# Mutating a nanobody against an FtsZ-interacting protein

The target is an FtsZ-interacting protein related to cell division, from *Desulfosporosinus metallidurans*, possibly a single domain of it.

Target sequence: MVPTDFEDAKHIGDKLKNKTIVALNLTKVDPNIAERILDFAVGVTYALGGGSLKLDTNIFLLTGQGVTLTQ

Starting nanobody, numbered sequentially along the chain: EVQLLESGGGLVQPGGSLRLSCAASGRTISTYLIGWFRQAPGKGREFVATISGRNGSTYYGDSVKGRFTISRDNSKNTAYLQMNSLRAEDTAVYYCAAFDIYGGPGPKTLEVDYWGQGTQVTVSS

The predicted pose of the binder on its target:
């Protein structure tokens, strides 16, 4: 996933419902919008019982249910 | 299309070492985010390690940090997971994944992430 604006946040949510793992690259997004996208996506992972992991500056791994990202 | 094939699993004693390979075919994966995940019997899938195709940065799950090393050899289109100081709790099927997140936007209708079929690692005395 390489989102460019907030409309892409809805697509991230849909993918988390259908996939167990989504890799997210926010490096090409305005920092203010990137923060909003990330806040939304983390909220979705919480609601699904999944998680999120920061792999690098503005690069994240997000999961739905059934995947463990931390101990 | 990318096909991933894991190999190198097997039976090993605690404290031993194994090196897993993830060979890709179809396309080069030199710019992809490559990850290893594992699934122990009766448990969910667990993150193990990633390596960035862009700058080679690595990240490890807390349970394997210091013991496992992820790497890649772009000339062979292959990623590796070196597993040292193995423990019984490392017993699992290990999966390789490739995520095309660095090459800029591809066609919006192509959601391309690739997974291998897994290779079994068993750590027991």
């Amino acid at each position: 996933m390489v989102p460019t604006d907030f409309e892409d946040a809805k697509h991230i949510g849909d993918k988390l419902k259908n996939k167990t793992i989504v890799a997210l690259n926010l490096t090409k997004v305005d920092p203010n919008i990137a923060e909003r996208i990330l806040d939304f996506a983390v909220g979705v992972t919480y609601a699904l019982g999944g998680g999120s992991l920061k792999l690098d500056t503005n690069i994240f791994l997000l999961t739905g249910q059934g995947v463990t990202l931390t101990q | 299309e990318v096909q991933l094939l894991e190999s190198g699993g097997g039976l090993v004693q605690p404290g031993g070492s194994l090196r897993l390979s993830c060979a890709a075919s179809g396309r080069t994966i030199s710019t992809y985010l490559i990850g290893w995940f594992r699934q122990a019997p009766g448990k969910g899938r667990e993150f193990v390690a990633t390596i960035s195709g862009r700058n080679g940065s690595t990240y490890y799950g807390d349970s394997v940090k210091g013991r496992f090393t992820i790497s890649r050899d772009n000339s062979k289109n292959t990623a590796y997971l070196q597993m040292n100081s193995l423990r019984a709790e490392d017993t699992a099927v290990y999966y390789c994944a490739a995520f095309d997140i660095y090459g800029g936007p591809g066609p919006k209708t192509l959601e391309v992430d690739y997974w291998g079929q897994g290779t079994q690692v068993t750590v027991s005395s």

All structures and changes in binding described here are computed predictions, not measurements.

## S57H

S57, in the nanobody's CDR2 loop, only grazes the target's D56. What happens with histidine in its place?

Predicted binding is essentially unchanged. H57 forms a hydrogen bond to D56, while the nanobody's E111 loses its packing against the target's K15, so gain and loss may cancel. The starting sequence remains the working design.

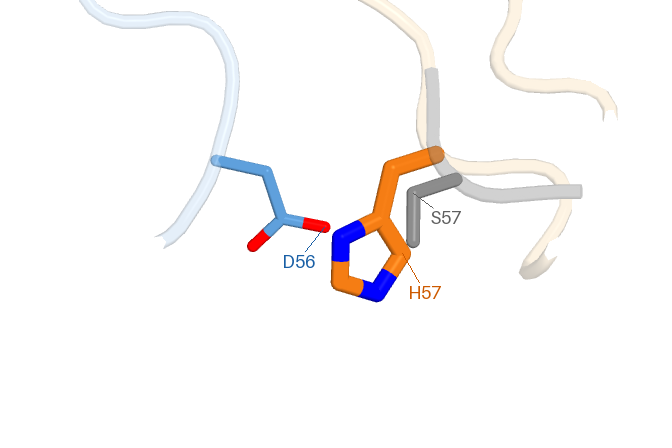
S57H near the target's D56, with the old side chain in gray, the new one in orange and target residues in blue. Each close-up shows one of several predicted models, with close polar atoms joined by dashes; only those that persist from model to model count as bonds in the text.

## E111S

In CDR3, E111 lies against the target's K15 and forms a salt bridge with it. How does a small, uncharged serine compare?

The calculation has no real preference, and E111 stays. S111 only brushes the target's M1 and K15, but the nanobody's L110 gains contact with M1, which may make up for the missing charge pair.

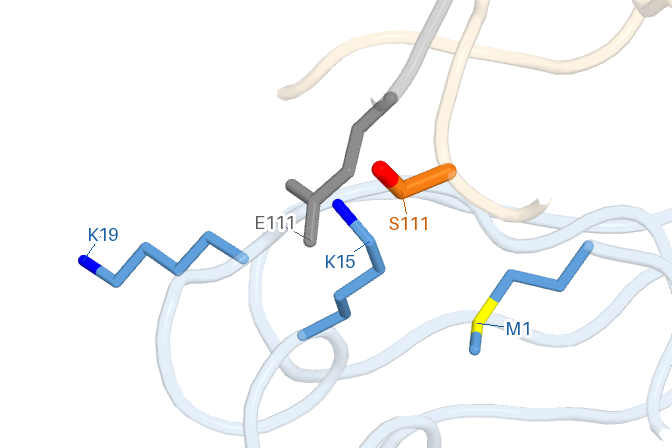
E111S with the target's M1, K15 and K19.

## S57Y

What if S57, with its faint contact to the target's D56, becomes tyrosine?

This mutant is a poorer predicted binder and is dropped. The model cannot place it reliably on the target, leaving no contacts to explain why.

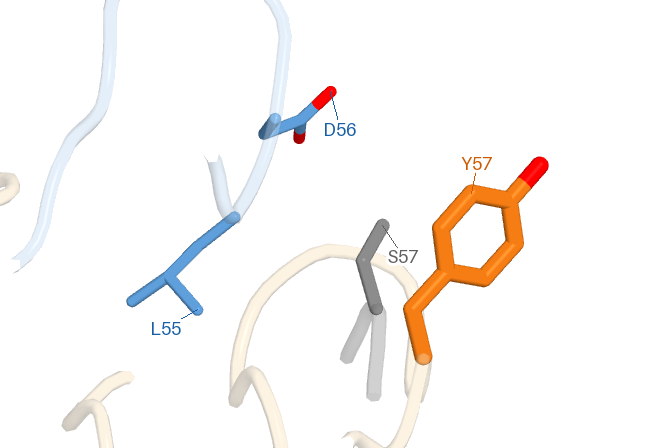
S57Y with the target's L55 and D56.

## I101Y

I101 in CDR3 rests on the target's strand residues A23 and N25, and its backbone hydrogen-bonds to N25. What does tyrosine do here?

The mutation is disfavored by the calculation, so I101 stays. No dependable complex emerges. A large ring may fit poorly where the backbone lies so close to the target.

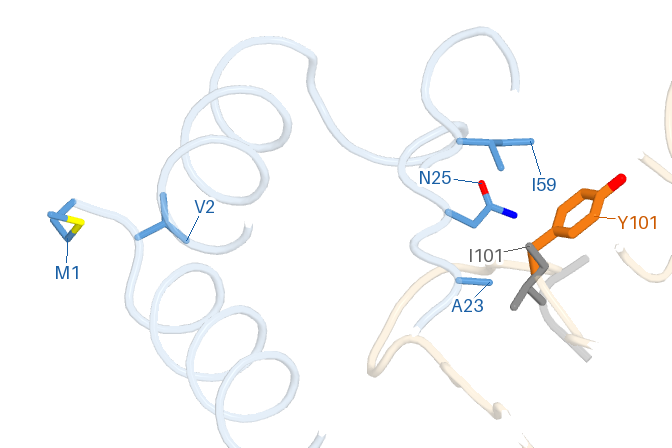
I101Y with the target's M1, V2, A23, N25 and I59.

## K108V

K108 in CDR3 makes only glancing contact with the target's V2. Does swapping this long, charged side chain for valine matter?

Predicted binding is about the same, and the mutation is not kept. V108 touches the target's D8, while the nanobody's E111 loses its packing against the target's K15. A nonpolar group probably gains little beside an aspartate.

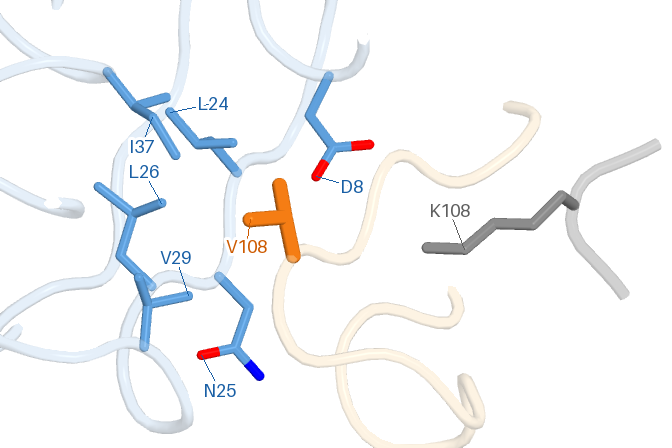
K108V with the old binder overlaid on the new pose, showing the target's D8, L24, N25, L26, V29 and I37.

## D113N

D113 in CDR3 has no consistent contact with the target. What comes of removing its charge while keeping its shape?

The calculation treats the two alike, and D113 stays. N113 finds no lasting partner either, suggesting that this charge matters little here.

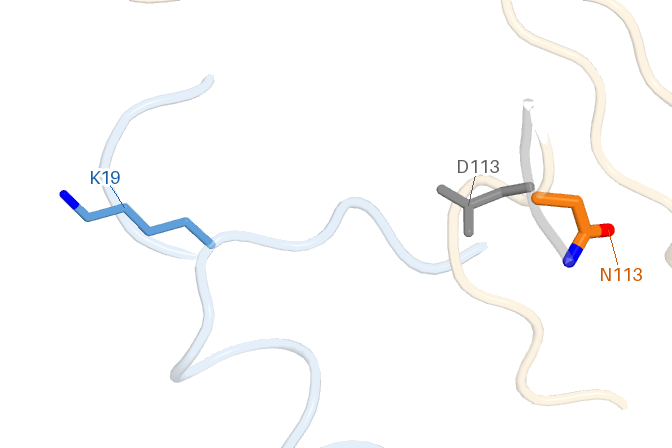
D113N with the target's K19.

## Y102K

The ring of Y102, in CDR3, lies against the target's I59. How does lysine fare there?

It is predicted to weaken binding and is set aside. The mutant's placement is uncertain, but a flexible, charged chain is plausibly a poor substitute for a ring covering a hydrophobic residue.

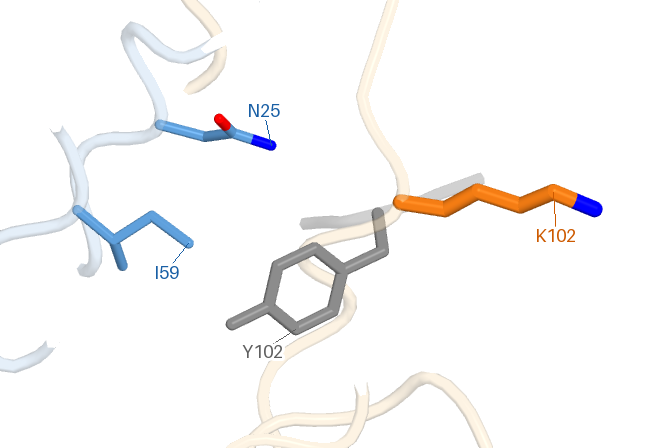
Y102K with the target's N25 and I59.

## T109I

T109 in CDR3 makes no lasting contact with the target. What follows when it becomes isoleucine, also branched but larger and nonpolar?

The mutant is a better predicted binder and becomes the working design. I109 nestles against the target's M1, P3, I12, K15 and L24, and forms a backbone hydrogen bond with M1. Other CDR3 residues gain target contacts too: I101 with L24, P107 with V29, and K108 through a backbone hydrogen bond with N25. Isoleucine appears to anchor the loop in a largely hydrophobic site between the target's N-terminus, helix and strand.

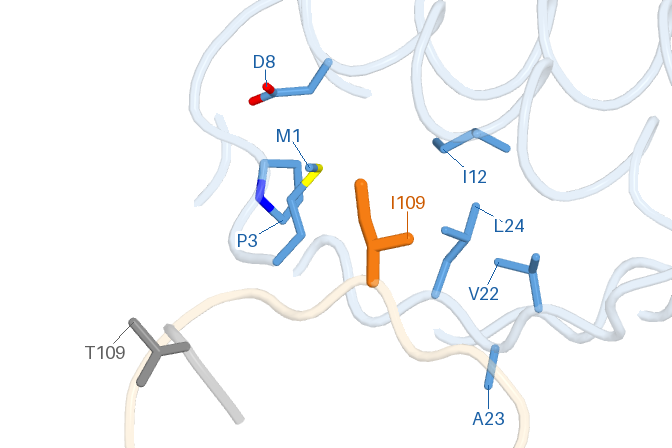
T109I with the old binder overlaid on the new pose, showing the target's M1, P3, D8, I12, V22, A23 and L24.

## I109K/E111V

I109 now occupies that site, while E111 touches the target's T20 and K15 and keeps its salt bridge. What if they become lysine and valine together?

The pair is strongly disfavored by the calculation and is discarded. No reliable binding geometry is found. Lysine would bring a charge into nonpolar surroundings near the target's K15, just as valine removes the counter-charge, but the two effects cannot be separated.

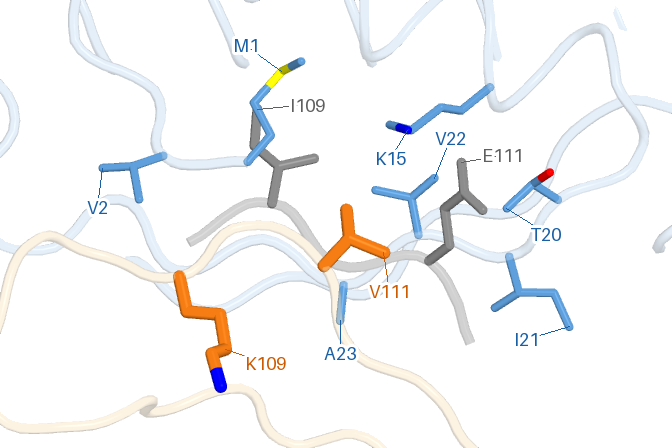
I109K/E111V overlaid on the earlier design's pose, with the target's M1, V2, K15, T20, I21, V22 and A23.

## S57R

In the working design, S57 has no consistent target contact. What does arginine do at this position?

It is predicted to strengthen binding, and S57R joins T109I in the working design. The contacts do not explain this: R57 has no stable partner, and the nanobody's V112 loses contact with the target's I21. Longer-range attraction to the target's D56 is one possibility.

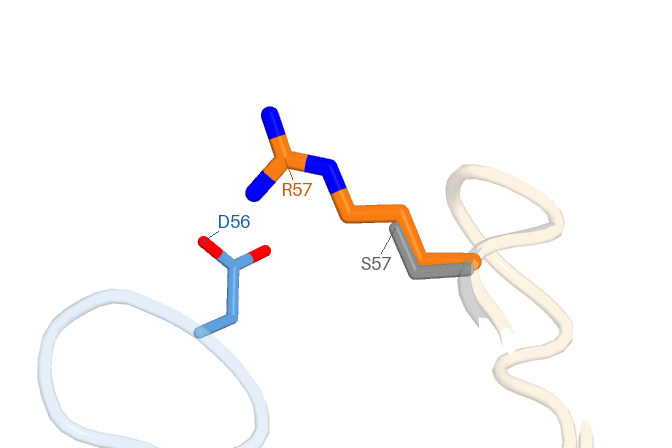
S57R with the target's D56.

## T50S

T50 in CDR2 lightly touches the target's L53 and L55. How much does its methyl group, which serine lacks, count?

The mutant is a much poorer predicted binder, so T50 stays. S50 just reaches the target's L55, and the nanobody's V112 regains the target's I21. These small shifts hardly account for so large a loss. The methyl may help support neighboring nanobody side chains.

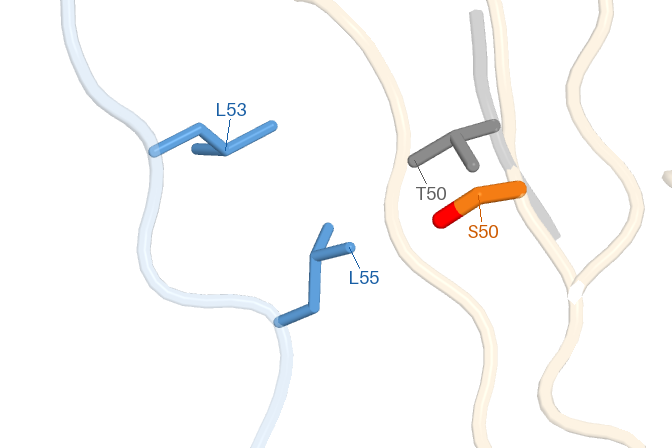
T50S with the target's L53 and L55.

## Y59G/I101V

Y59 in CDR2 covers the target's L53 and L55 and hydrogen-bonds to the L55 backbone. I101 contacts the target's A23, L24 and N25. What happens when both shrink?

Predicted binding weakens sharply, and neither mutation is kept. G59 only skims L53. V101 keeps the backbone hydrogen bond to N25, but its packing shifts to the target's I59. CDR3 gains contacts with the target's T27, K28 and D56, while framework residue R45 loses its hold on the target's G66, V67 and T68. Uncovering the two leucines is a likely cost, though either mutation could contribute.

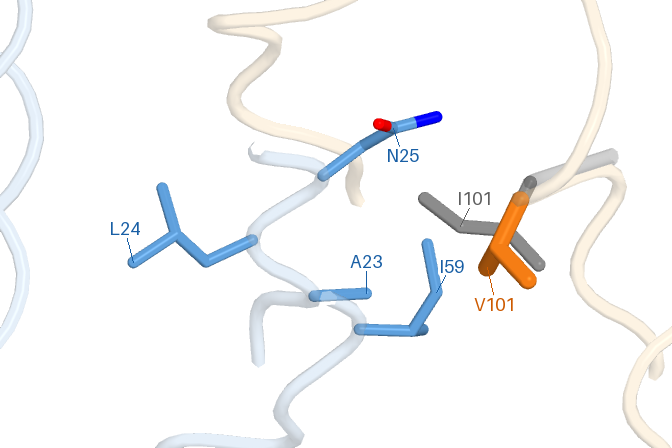
I101V with the target's A23, L24, N25 and I59.

## L33Q/D113G

L33 in CDR1 sits against the target's L55, and D113 now touches the target's T20. How do glutamine and glycine fare in their places?

The calculation strongly disfavors the pair, and the working design stands. The complex cannot be modelled with confidence. A polar amide may suit L55 poorly, and glycine may loosen CDR3, but neither is tested alone.

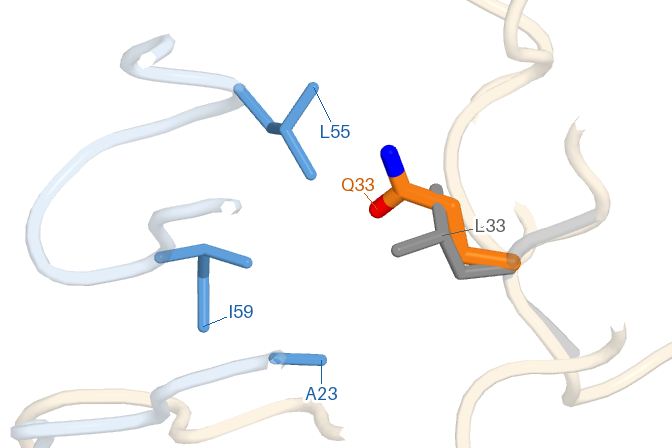
L33Q overlaid on the earlier design's pose, with the target's A23, L55 and I59.

## P107Y

P107 in CDR3 lies against the target's P3 and V29. What does exchanging its compact ring for tyrosine do?

It is predicted to weaken binding greatly, so P107 stays. Y107 touches the target's V29 and hydrogen-bonds to its D8, which the nanobody's I109 now also contacts. However, I109 loses its packing on the target's M1, and R45 loses contacts with the target's V67 and T68. Proline probably holds the loop in a shape worth more than the added hydrogen bond.

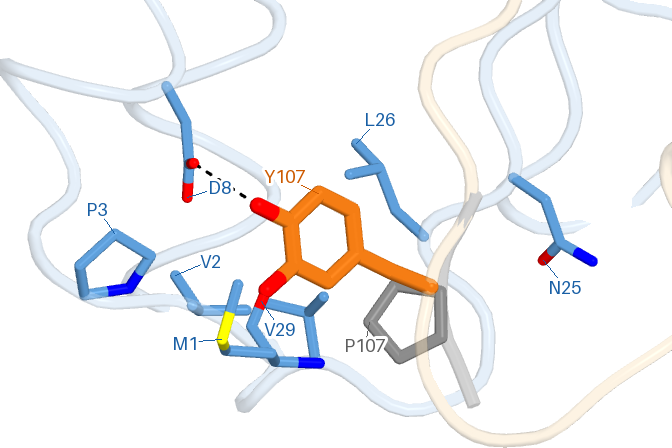
P107Y with the target's M1, V2, P3, D8, N25, L26 and V29.

## F99V/D113Q

In CDR3, F99 contacts the target's I21, A23 and L61, while D113 touches its T20. What results from valine at 99 and glutamine at 113?

The pair is favored by the calculation, and both mutations enter the working design. V99 touches only A23, and Q113 has no lasting partner. Elsewhere, the nanobody's I101 gains the target's I59, and V112 regains the target's I21. A smaller residue at 99 may let the loop settle more closely, but neither mutation can be credited separately.

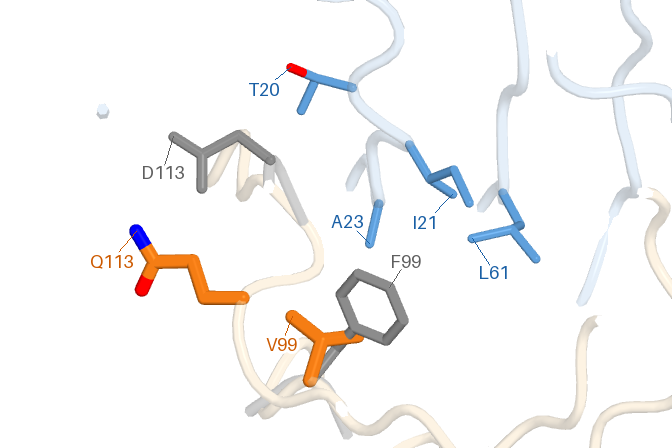
F99V/D113Q with the target's T20, I21, A23 and L61.

## I101Y in the updated working design

I101 now touches the target's A23, L24, N25 and I59, with its backbone still bonded to N25. How does tyrosine fare in this setting?

The mutant is a far poorer predicted binder and is dropped. Again no trustworthy complex is obtained, consistent with a site too snug for an aromatic ring.

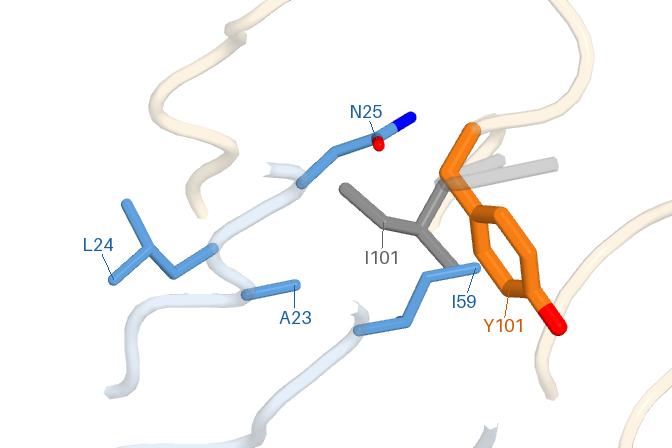
I101Y with the target's A23, L24, N25 and I59.

## E111L

E111 contacts the target's T20 and forms its salt bridge with K15. What if nonpolar leucine takes over?

This is strongly disfavored by the calculation, and E111 stays. L111 still lies against K15 but cannot pair with its charge, and it loses T20. The nanobody's P107 also loses the target's L26, while Y59 gains a hydrogen bond to the target's K54 backbone. Since serine was tolerated earlier, the salt bridge alone may not explain the loss. Leucine may suit this polar spot badly, or the loop may now depend more on glutamate.

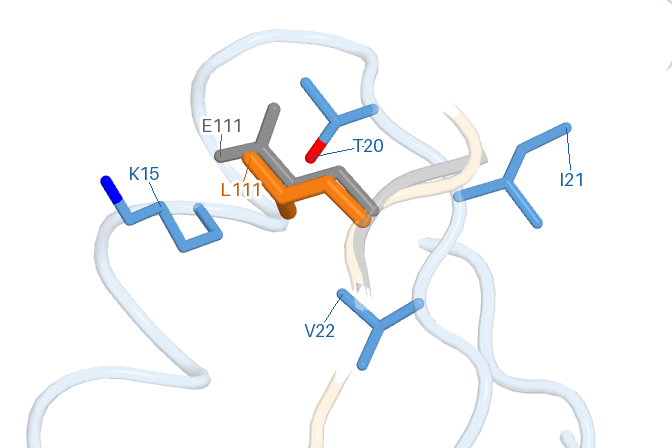
E111L with the target's K15, T20, I21 and V22.

## Y59H

Y59 spans the target's L53 and L55 and bonds to the L55 backbone. How does histidine's smaller ring compare?

Predicted binding hardly moves, and Y59 is retained. H59 touches both leucines and hydrogen-bonds to the target's K54 backbone instead. The target's D56 also gains a hydrogen bond from the nanobody's N55 and a salt bridge from R57. Either ring appears able to cover this patch.

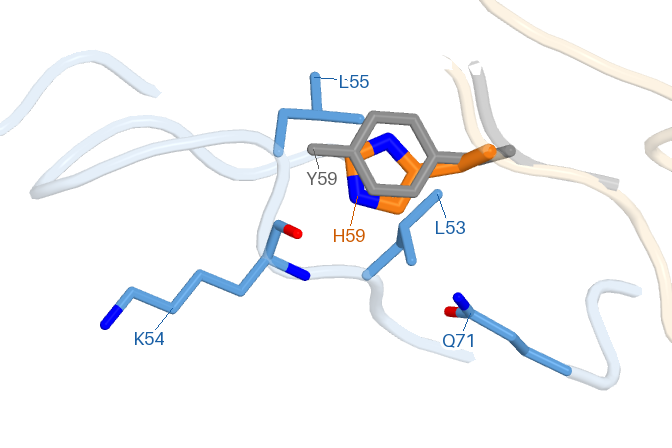
Y59H with the target's L53, K54, L55 and Q71.

## I101L/K108R

I101 contacts the target's A23, L24, N25 and I59, and K108 forms a backbone hydrogen bond with N25. What do two conservative swaps do?

Together they are predicted to weaken binding, and neither is kept. Both backbone bonds to N25 survive, but L101 misses I59. The nanobody's V99 and P107 lose the target's A23 and L26, respectively, while E46 and G104 gain its T68 and K28. Leucine's different branching may disturb the fit, although arginine could share responsibility.

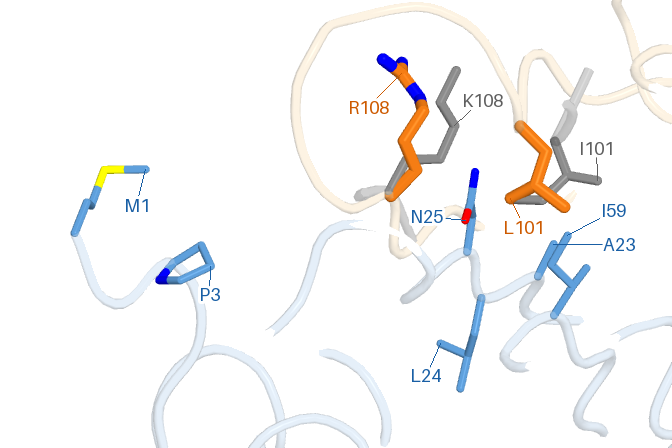
I101L/K108R with the target's M1, P3, A23, L24, N25 and I59.

## The final design and what the target favors

The best design carries S57R/F99V/T109I/D113Q. It is a far better predicted binder than the start, with a confidently modelled interface.

Final sequence: EVQLLESGGGLVQPGGSLRLSCAASGRTISTYLIGWFRQAPGKGREFVATISGRNGRTYYGDSVKGRFTISRDNSKNTAYLQMNSLRAEDTAVYYCAAVDIYGGPGPKILEVQYWGQGTQVTVSS

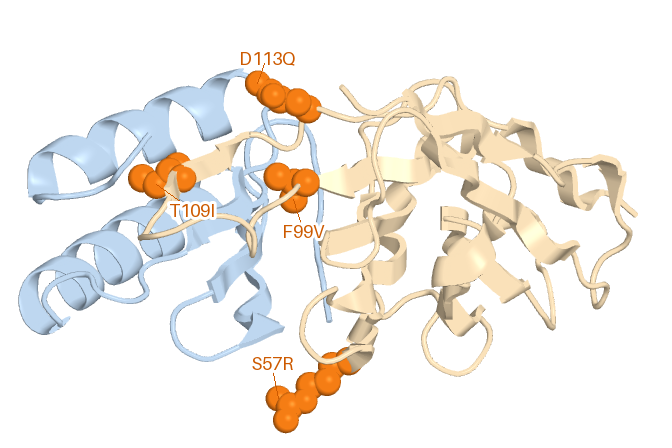
The whole final complex, with the target in pale blue, the binder in pale orange and side chains that differ from the start as orange spheres.

The predictions favor a CDR3 that runs along the target's I21 to N25, held by backbone hydrogen bonds from nanobody positions 101, 108, 110 and 112. Isoleucine at 109 anchors it among the target's P3, I12 and L24. Around that anchor, the calculation favors isoleucine at 101, proline at 107, tyrosine at 102 against the target's I59, and glutamate at 111 opposite the target's K15. Valine at 99 and glutamine at 113 are supported only as a pair.

The target's L53 and L55 appear to want hydrophobic cover, supplied by the nanobody's L33, F47 and a ring at 59, with threonine preferred to serine at 50. Arginine at 57 is favored for unclear reasons. Framework residues F37, R45, F47, D62 and W115, none mutated here, complete the modelled interface along the target's I21 and C-terminal tail.

The predictions argue against tyrosine at 57, 101 or 107, lysine at 102 and leucine at 111. They also caution against lysine at 109, glutamine at 33 and glycine at 59, though each was tried only alongside another mutation. On this target, nonpolar side chains that fit and preserve the loop's backbone pairing appear to count for more than an extra side-chain hydrogen bond.